Side-chain replacements in a minibinder against a bacterial oxidoreductase domain

A phenylalanine, set among leucine, alanine and isoleucine on a helix beside a beta strand, marked the binding site on the target, a bacterial oxidoreductase domain-containing protein. Loops rich in lysine and arginine bordered this hydrophobic surface. All structures and effects on binding described here were computed, and none was measured.

Target sequence: MHVLVEKPIAATVADAQRMIDAAKANDRVLMVGQVERFNPAVEAVKRAIDGEDVISIQITRVGPFPPRMGEVGVVIDLAVHDIDIIRHLTESEIVEVQPQLARTKADREDTALLQFRLANGTIAHITTNWVTPYKVRTLQVATANKFVVADLMTRQVTEYFGQQPDGSYSTRGVMSWPAEPLKKELEAFAHAIRTGEPPAVTGEDGLRNLEVALRCLGEG

Starting sequence of the 68-residue minibinder: HLSKYQQRQLELVREFARDLRDAGARNEEILLIFTPDDDDDPDGNDLDLLVEIYIDKDGNITIIARLQ

In silico complex, binder last:
């Protein structure tokens, strides 16, 4: 059977690998629901930085405590989205991790500051917590030629470019077409089933995201 | 039983199944596992929504949804 599983792909690396192996052995599609990959703002950022050498990525994903206190903290519940976004935007892998975690009101981390270095030399930072009374979801990408800022909630994306020696620069809005990310995710899953092509977010992507998240928790 | 968000998920799953069948899919078994997401579903019930889809040789669609 073909499978779509929302993030995380599994609780453990071993279970994730078994799912990947089973899908391969049966010639079936395994797709991971990393829904933020289908956020129109993320797609707009990826277009805006096409062909650019990415220097740094900064992501903020904060808000209040959830109504239910699940079995996982902010790294697995929230930052896994941003780990996937970083890998997606750079087409590179995270090779160094320097996490700072805090537990203020829960048995698991409810605050995390995560620093990364990627194989291609890009550096990245995630700020995520449940101790902010309102939600912020922002993405900032610096390249050699541009600075791109996205609000992942409003889907507004602005690029800043053309900086001159006199300090002047240009700005423009990047087009972000309205789309329902879950619907886009299901369309991508259908495409993979129909064509036999690898899905937009593979089981391997899910495994890599999980591995980074577990390293942030000191489990790697 | 189902939250408004989970009802939207099922609505989209039904569309997905019909589109796949209409594109010619036959003899398919599909599993979708939707974990709780507090950001998108604050009124959720903390249960996974598991959806099984069967498309038979004639194009008949069976959808089985359960909370687990």
């Amino acid at each position: 059977m073909h499978v779509l599983v929302e993030k995380p792909i599994a609780a453990t690396v071993a279970d994730a690998q078994r799912m990947i192996d089973a899908a391969k052995a049966n010639d079936r599609v395994l797709m991971v629901g990393q829904v933020e990959r289908f956020n129109p703002a993320v797609e707009a950022v990826k277009r805006a930085i096409d062909g650019e050498d990415v220097i740094s990525i900064q992501i903020t994903r904060v808000g209040p405590f959830p109504p239910r206190m699940g079995e996982v903290g902010v790294v697995i519940d929230l930052a896994v989205h941003d780990i996937d976004i970083i890998r997606h935007l750079t087409e590179s892998e995270i090779v160094e991790v320097q996490p700072q975690l805090a537990r203020t009101k829960a048995d698991r981390e409810d605050t995390a500051l995560l620093q990364f270095r990627l194989a291609n030399g890009t550096i990245a930072h995630i700020t995520t917590n449940w101790v902010t009374p309102y939600k912020v979801r922002t993405l900032q990408v610096a390249t050699a030629n541009k600075f791109v800022v996205a609000d992942l909630m409003t889907r507004q994306v602005t690029e800043y470019f053309g900086q001159q020696p006199d300090g002047s620069y240009s700005t423009r809005g990047v087009m972000s077409w309205p789309a329902e990310p879950l619907k886009k995710e299901l369309e991508a899953f259908a495409h993979a089933i129909r064509t036999g092509e690898p899905p937009a977010v593979t089981g391997e992507d899910g495994l890599r995201n999980l591995e980074v998240a577990l390293r942030c928790l000191g489990e790697g | 039983h189902l939250s408004k968000y989970q009802q939207r998920q099922l609505e989209l799953v039904r569309e997905f199944a019909r589109d796949l069948r209409d594109a010619g899919a036959r003899n398919e078994e599909i599993l979708l596992i939707f974990t709780p997401d507090d950001d998108d579903d604050p009124d959720g019930n903390d249960l996974d929504l598991l959806v099984e889809i069967y498309i038979d040789k004639d194009g008949n669609i069976t959808i089985i949804a359960r909370l687990q």

In the starting model, binder E29, L31 and I33 formed backbone hydrogen bonds with target H2, L4 and E6, pairing the two strands. The binder's first helix laid L12, F16 and L20 along the target helix bearing that phenylalanine, F189, and an acidic binder loop reached target R68, K135 and R137. Each design was made from the best one so far, called the template, and compared with it.

The first design combined R8D and V13I in the binder helix, where R8 had formed a salt bridge with target E180 and V13 had grazed target L186. With these replacements, affinity was predicted to stay about where it was. D8 found no lasting partner, and I13 remained at the margin of the interface. The salt bridge seemed dispensable, and the starting design stayed the template.

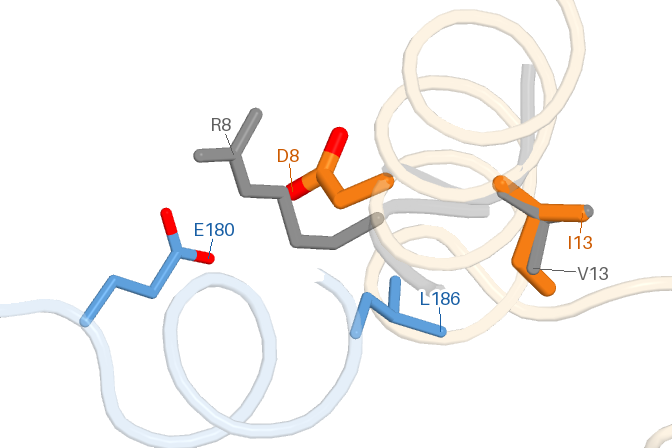
Binder replacements R8D and V13I are shown with target E180 and L186, with old side chains in gray, new ones in orange and target residues in blue. Here and below, any dashes link polar atoms that lie close in one sampled model; only those that persist from model to model count as bonds in the text.

L32F changed a binder strand residue that had rested against target L4. Predicted binding with L32F held. The larger ring reached target L186 and F189 as well, so there was apparently room for it, but the added contact brought no clear advantage and leucine was retained.

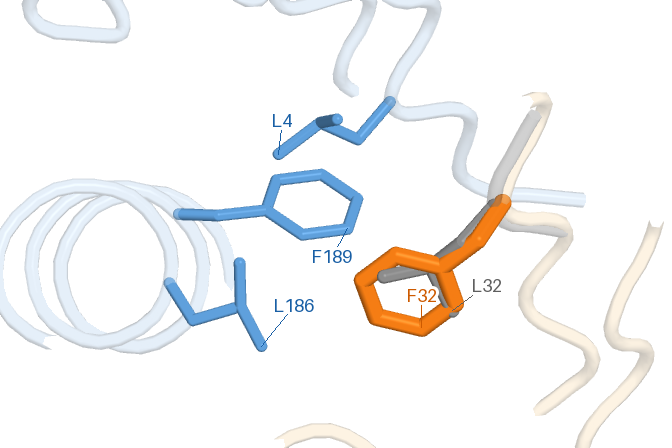
Binder replacement L32F is shown with target L4, L186 and F189.

L12V came with E29W. Binder L12 had lain against target L182 and K183, while E29, on the binder strand, had touched target M1 and paired with H2. The variant behaved in the model as a binder equivalent to the template and was set aside. Both new residues kept those contacts, probably because valine was still hydrophobic and the strand pairing used backbone atoms.

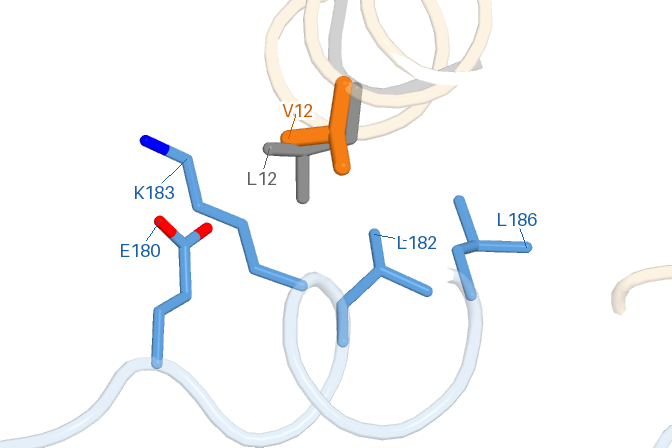
Binder replacement L12V is shown with target E180, L182, K183 and L186.

A25E and D40F altered two binder loop residues that had made no consistent contact with the target. Once they were made, predicted recognition of the target improved, and this design became the template. E25 lay against target R194, and F40 settled against target V35, E36 and H81. Binder D39 also gained a salt bridge with target R61, and binder P42 a backbone hydrogen bond to target R68. An aromatic ring covering unused surface was a plausible cause, as was an acid beside an arginine, but neither replacement was tested alone.

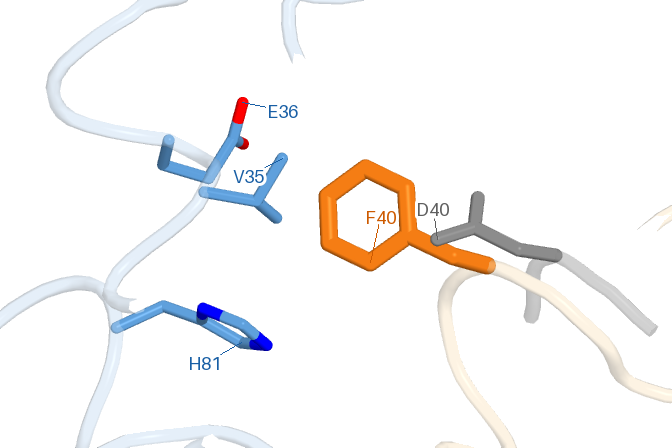
Binder replacement D40F is shown with target V35, E36 and H81.

Next, L32Y and P36Q were examined. In this template binder L32 touched target L4 and F189, and P36, in the binder loop, brushed target R68. Predicted binding was greatly diminished, and the pair was dropped. Y32 met the same target residues as F32 had, Q36 had no stable contact, and target R68 lost its bonds to binder D38 and P42. Since phenylalanine had been tolerated, burying the tyrosine hydroxyl among hydrophobic groups was a likely cost, although Q36 may have contributed.

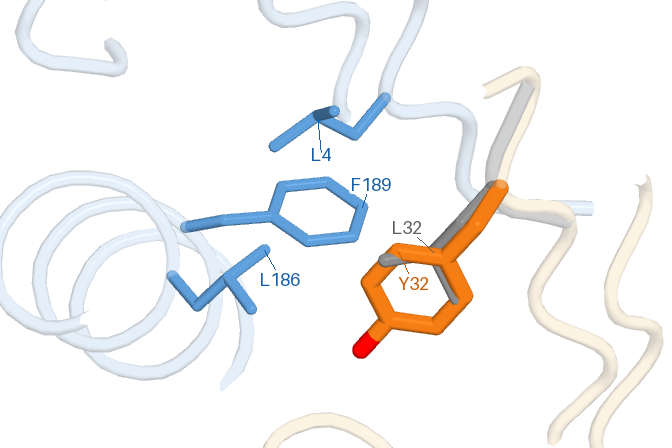
Binder replacement L32Y is shown with target L4, L186 and F189.

Y5R was paired with D38A. Y5, on the binder helix, had skimmed target L182, while loop residue D38 had touched target P66 and formed a salt bridge with R68, close to the like charge of target D77. As for the outcome, computed binding was essentially unaffected, and the template stood. R5 only grazed target V35, and A38 kept the contact with P66. Losing an attraction and a repulsion together may have evened out.

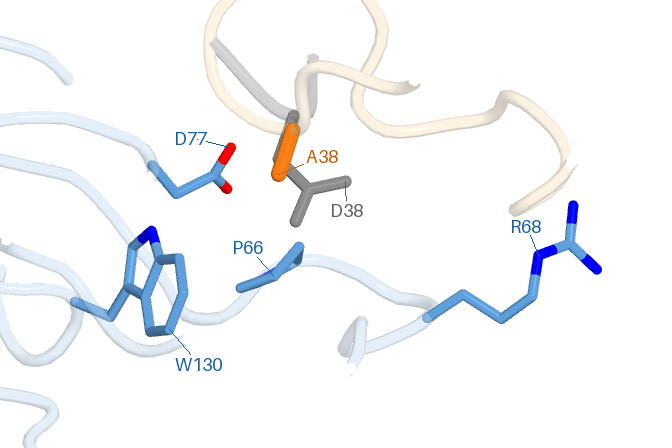
Binder replacement D38A is shown with target P66, R68, D77 and W130.

L12E and I30S changed the binder's helix and strand together. L12 had contacted target L182 and K183, and I30 had sat against target H2, F189 and I193. In this case affinity was expected to fall sharply, and neither was kept. E12 retained only target L182, while S30 scarcely reached H2 and I193. Binder R8, L20 and T35 also lost contacts with target E180, R194 and K7, respectively. Polar side chains probably left the target's hydrophobic face poorly covered, though the share owed to each was unknown.

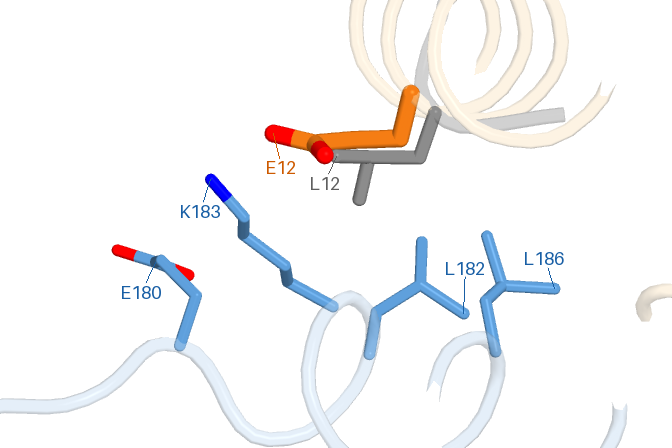
Binder replacement L12E is shown with target E180, L182, K183 and L186.

D43E and D46L lay in the binder loop near target R68, which D43 had brushed and D46 had held in a salt bridge. Modelled binding with the pair held level, leaving the template unchanged. E43 stayed peripheral, and L46 spread across target R68, M69 and G70. That packing may have offset the loss of the arginine's bonds to binder D46, D38 and P42, or those bonds may have been worth little.

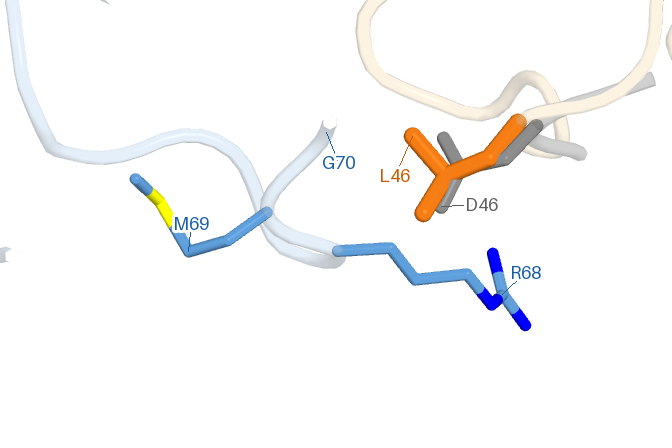
Binder replacement D46L is shown with target R68, M69 and G70.

Another design joined Y5M to E25F. Binder Y5 had lightly touched target L182, and binder E25 had leaned on target R194. This variant was predicted to be a weaker binder and was not carried forward. M5 made no regular contact, whereas F25 reached both target I193 and R194. Binder L20 lost its own contact with R194, so the ring may have disturbed the packing there, and it also removed an acid from beside a positive charge. An effect of M5 could not be excluded.

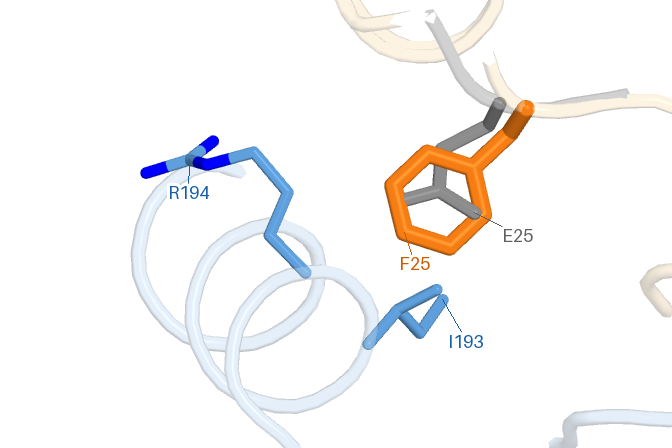
Binder replacement E25F is shown with target I193 and R194.

E15D shortened a binder helix residue that had only just reached target K183. When it was made, predicted recognition continued much as before, and glutamate stayed. D15 no longer engaged the target, and binder D38 and P42 lost their bonds to target R68, suggesting that none of these interactions carried much weight.

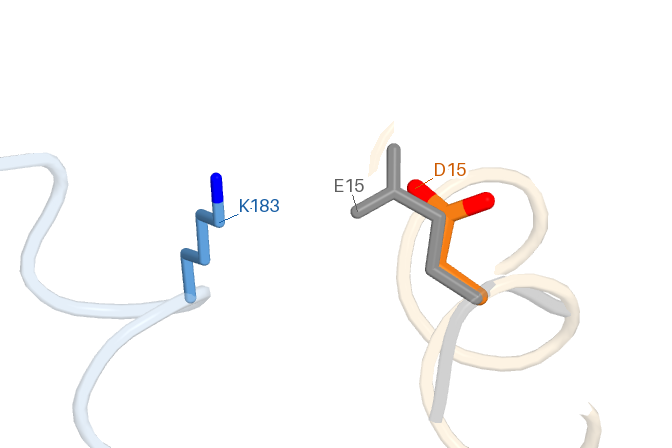
Binder replacement E15D is shown with target K183.

R8I and L32P were then examined. Binder R8 had bridged to target E180, and binder L32 had rested on target L4 and F189. Computed binding was severely diminished, so the template remained. I8 had no persistent partner, P32 hardly reached target L4, and the binder loop lost bonds to target R68. Because R8D had been tolerated, proline was the likelier cause. It offered less hydrophobic reach, and its constrained backbone, lacking an amide hydrogen, generally suits strands poorly.

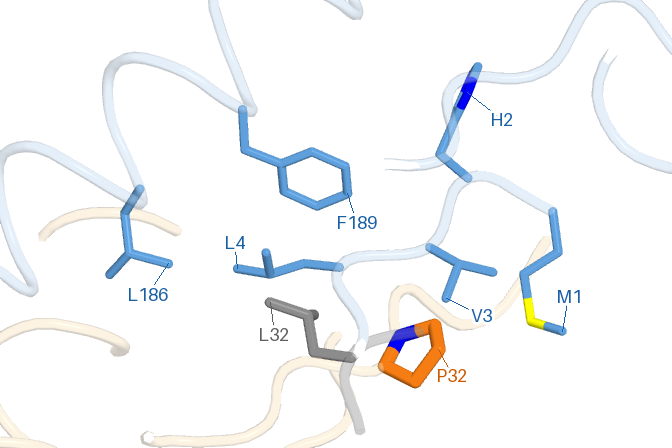
Binder replacement L32P is shown with target M1, H2, V3, L4, L186 and F189.

P36Y replaced the binder loop proline that had made glancing contact with target R68. On this replacement, the prediction was that binding was about the same, and it was not adopted. Y36 found no regular partner, and binder T35 lost its hydrogen bond to the backbone of target K7. The proline thus appeared inessential, which pointed further toward Y32 as the source of the loss with L32Y and P36Q.

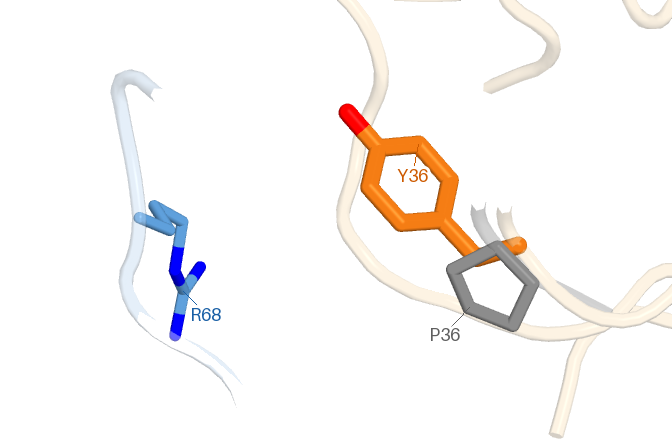
Binder replacement P36Y is shown with target R68.

E29N and F34Q both fell on the binder strand, where E29 had touched target M1 and paired with H2, and F34 had lain over target E6. With these in place, affinity was predicted to decrease, and the design was discarded. N29 and Q34 kept the same partners. The only contact lost, from binder P42 to target R68, had also vanished in neutral designs, so the contacts did not explain the result. Asparagine's low preference for strands or the removal of the aromatic ring might have mattered.

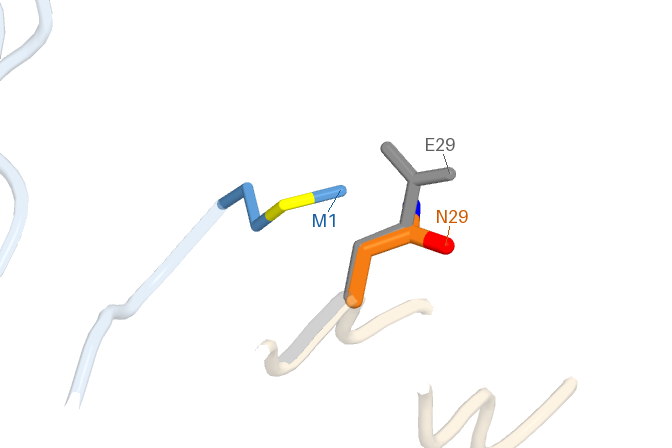
Binder replacement E29N is shown with target M1.

V13A and D46G made two binder residues smaller. V13 had grazed target L186, and D46 had lain against target R68 in a salt bridge. Predicted binding with the pair improved, and it became the template. A13 and G46 made only faint contact with those same partners. Binder L32 now reached target L186, while binder D38 and P42 lost their bonds to target R68. Alanine may have let the helix settle closer, or glycine may have relaxed the loop. The two were not separated, and charge removal alone seemed insufficient, given the neutral design containing D46L.

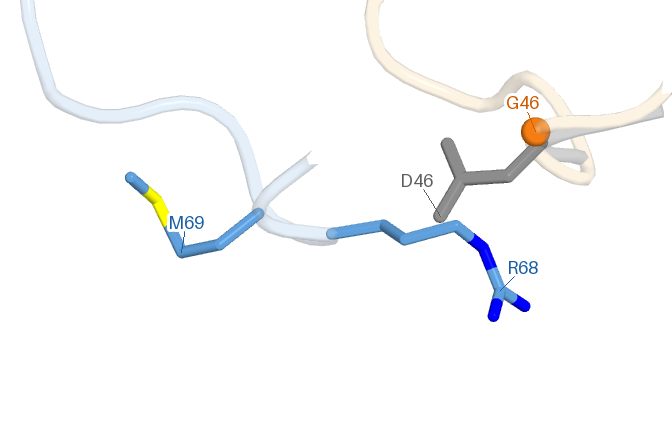
Binder replacement D46G is shown with target R68 and M69.

D38S was made alone. In this template binder D38 touched target P66 and D77, forming a backbone hydrogen bond to D77 despite their like charges. The variant behaved computationally as an improved binder and became the template. S38 kept the backbone bond, added a side-chain hydrogen bond to D77, and touched target P66 and M69. Binder P36 and D39 also gained packing against target M69 and R137, respectively. Serine probably turned a repulsion into a hydrogen bond, something alanine, neutral alongside Y5R in an earlier template, could not supply.

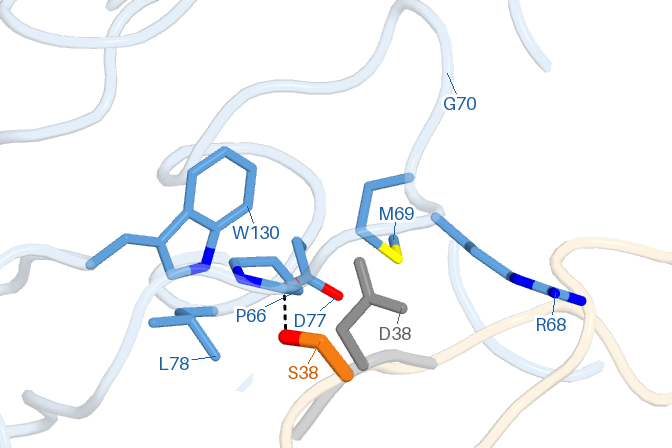
Binder replacement D38S is shown with target residues including P66, R68, M69 and D77.

E28L and L31F altered the binder strand. E28 had hydrogen-bonded to target H2, and L31 had touched target M1 while pairing with H2 and L4. With both made, modelled recognition continued largely unaltered, and the template was kept. L28 traded its hydrogen bond for contact with target I193, F31 preserved the old contacts, and binder I30 lost touch with target H2. The intact backbone pairing probably accounted for this tolerance.

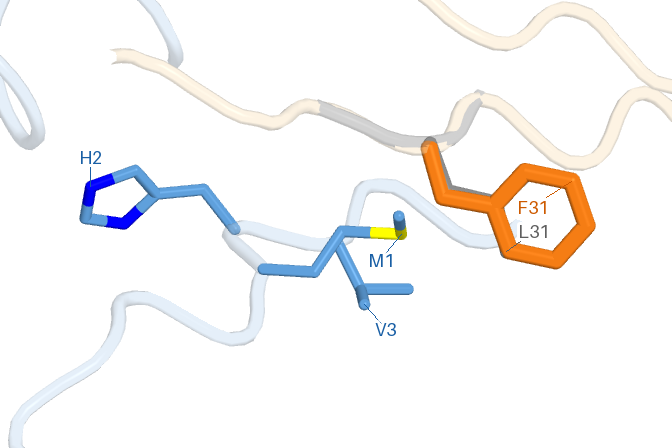
Binder replacement L31F is shown with target M1, H2 and V3.

The best design overall carried V13A, A25E, D38S, D40F and D46G. Its predicted binding was far better than that of the starting design, and its interface was modelled with confidence.

Final sequence: HLSKYQQRQLELAREFARDLRDAGERNEEILLIFTPDSDFDPDGNGLDLLVEIYIDKDGNITIIARLQ

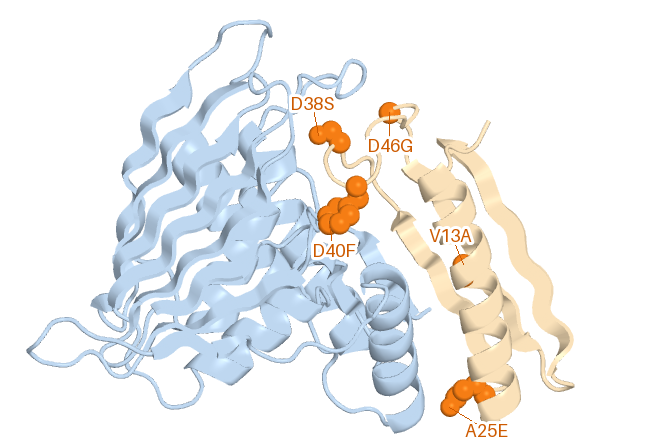
The whole final complex is shown with the target in pale blue, the binder in pale orange and the side chains that differ from the start as orange spheres.

Taken together, the predictions favored a binder strand paired with target H2, L4 and E6 through positions 29, 31 and 33, beside hydrophobic side chains at 12, 16, 20, 30 and 32 that covered the target helix from L182 to R194. Valine was accepted at binder position 12 and phenylalanine at 32, while F16, L20 and I33 were never varied. In the binder loop, the predictions favored a small, neutral hydrogen-bond donor at 38, facing target D77. They also favored two pairs of binder residues: an aromatic at 40 with glutamate at 25, and alanine at 13 with glycine at 46. Binder D39, also never varied, formed salt bridges with target R61, K135 and R137, whereas bridges to target E180 and R68 appeared optional. The choices to avoid, each inferred from paired replacements, were proline or tyrosine at binder position 32, polar residues at 12 and 30 and, less severely, phenylalanine at 25 with methionine at 5, or asparagine at 29 with glutamine at 34.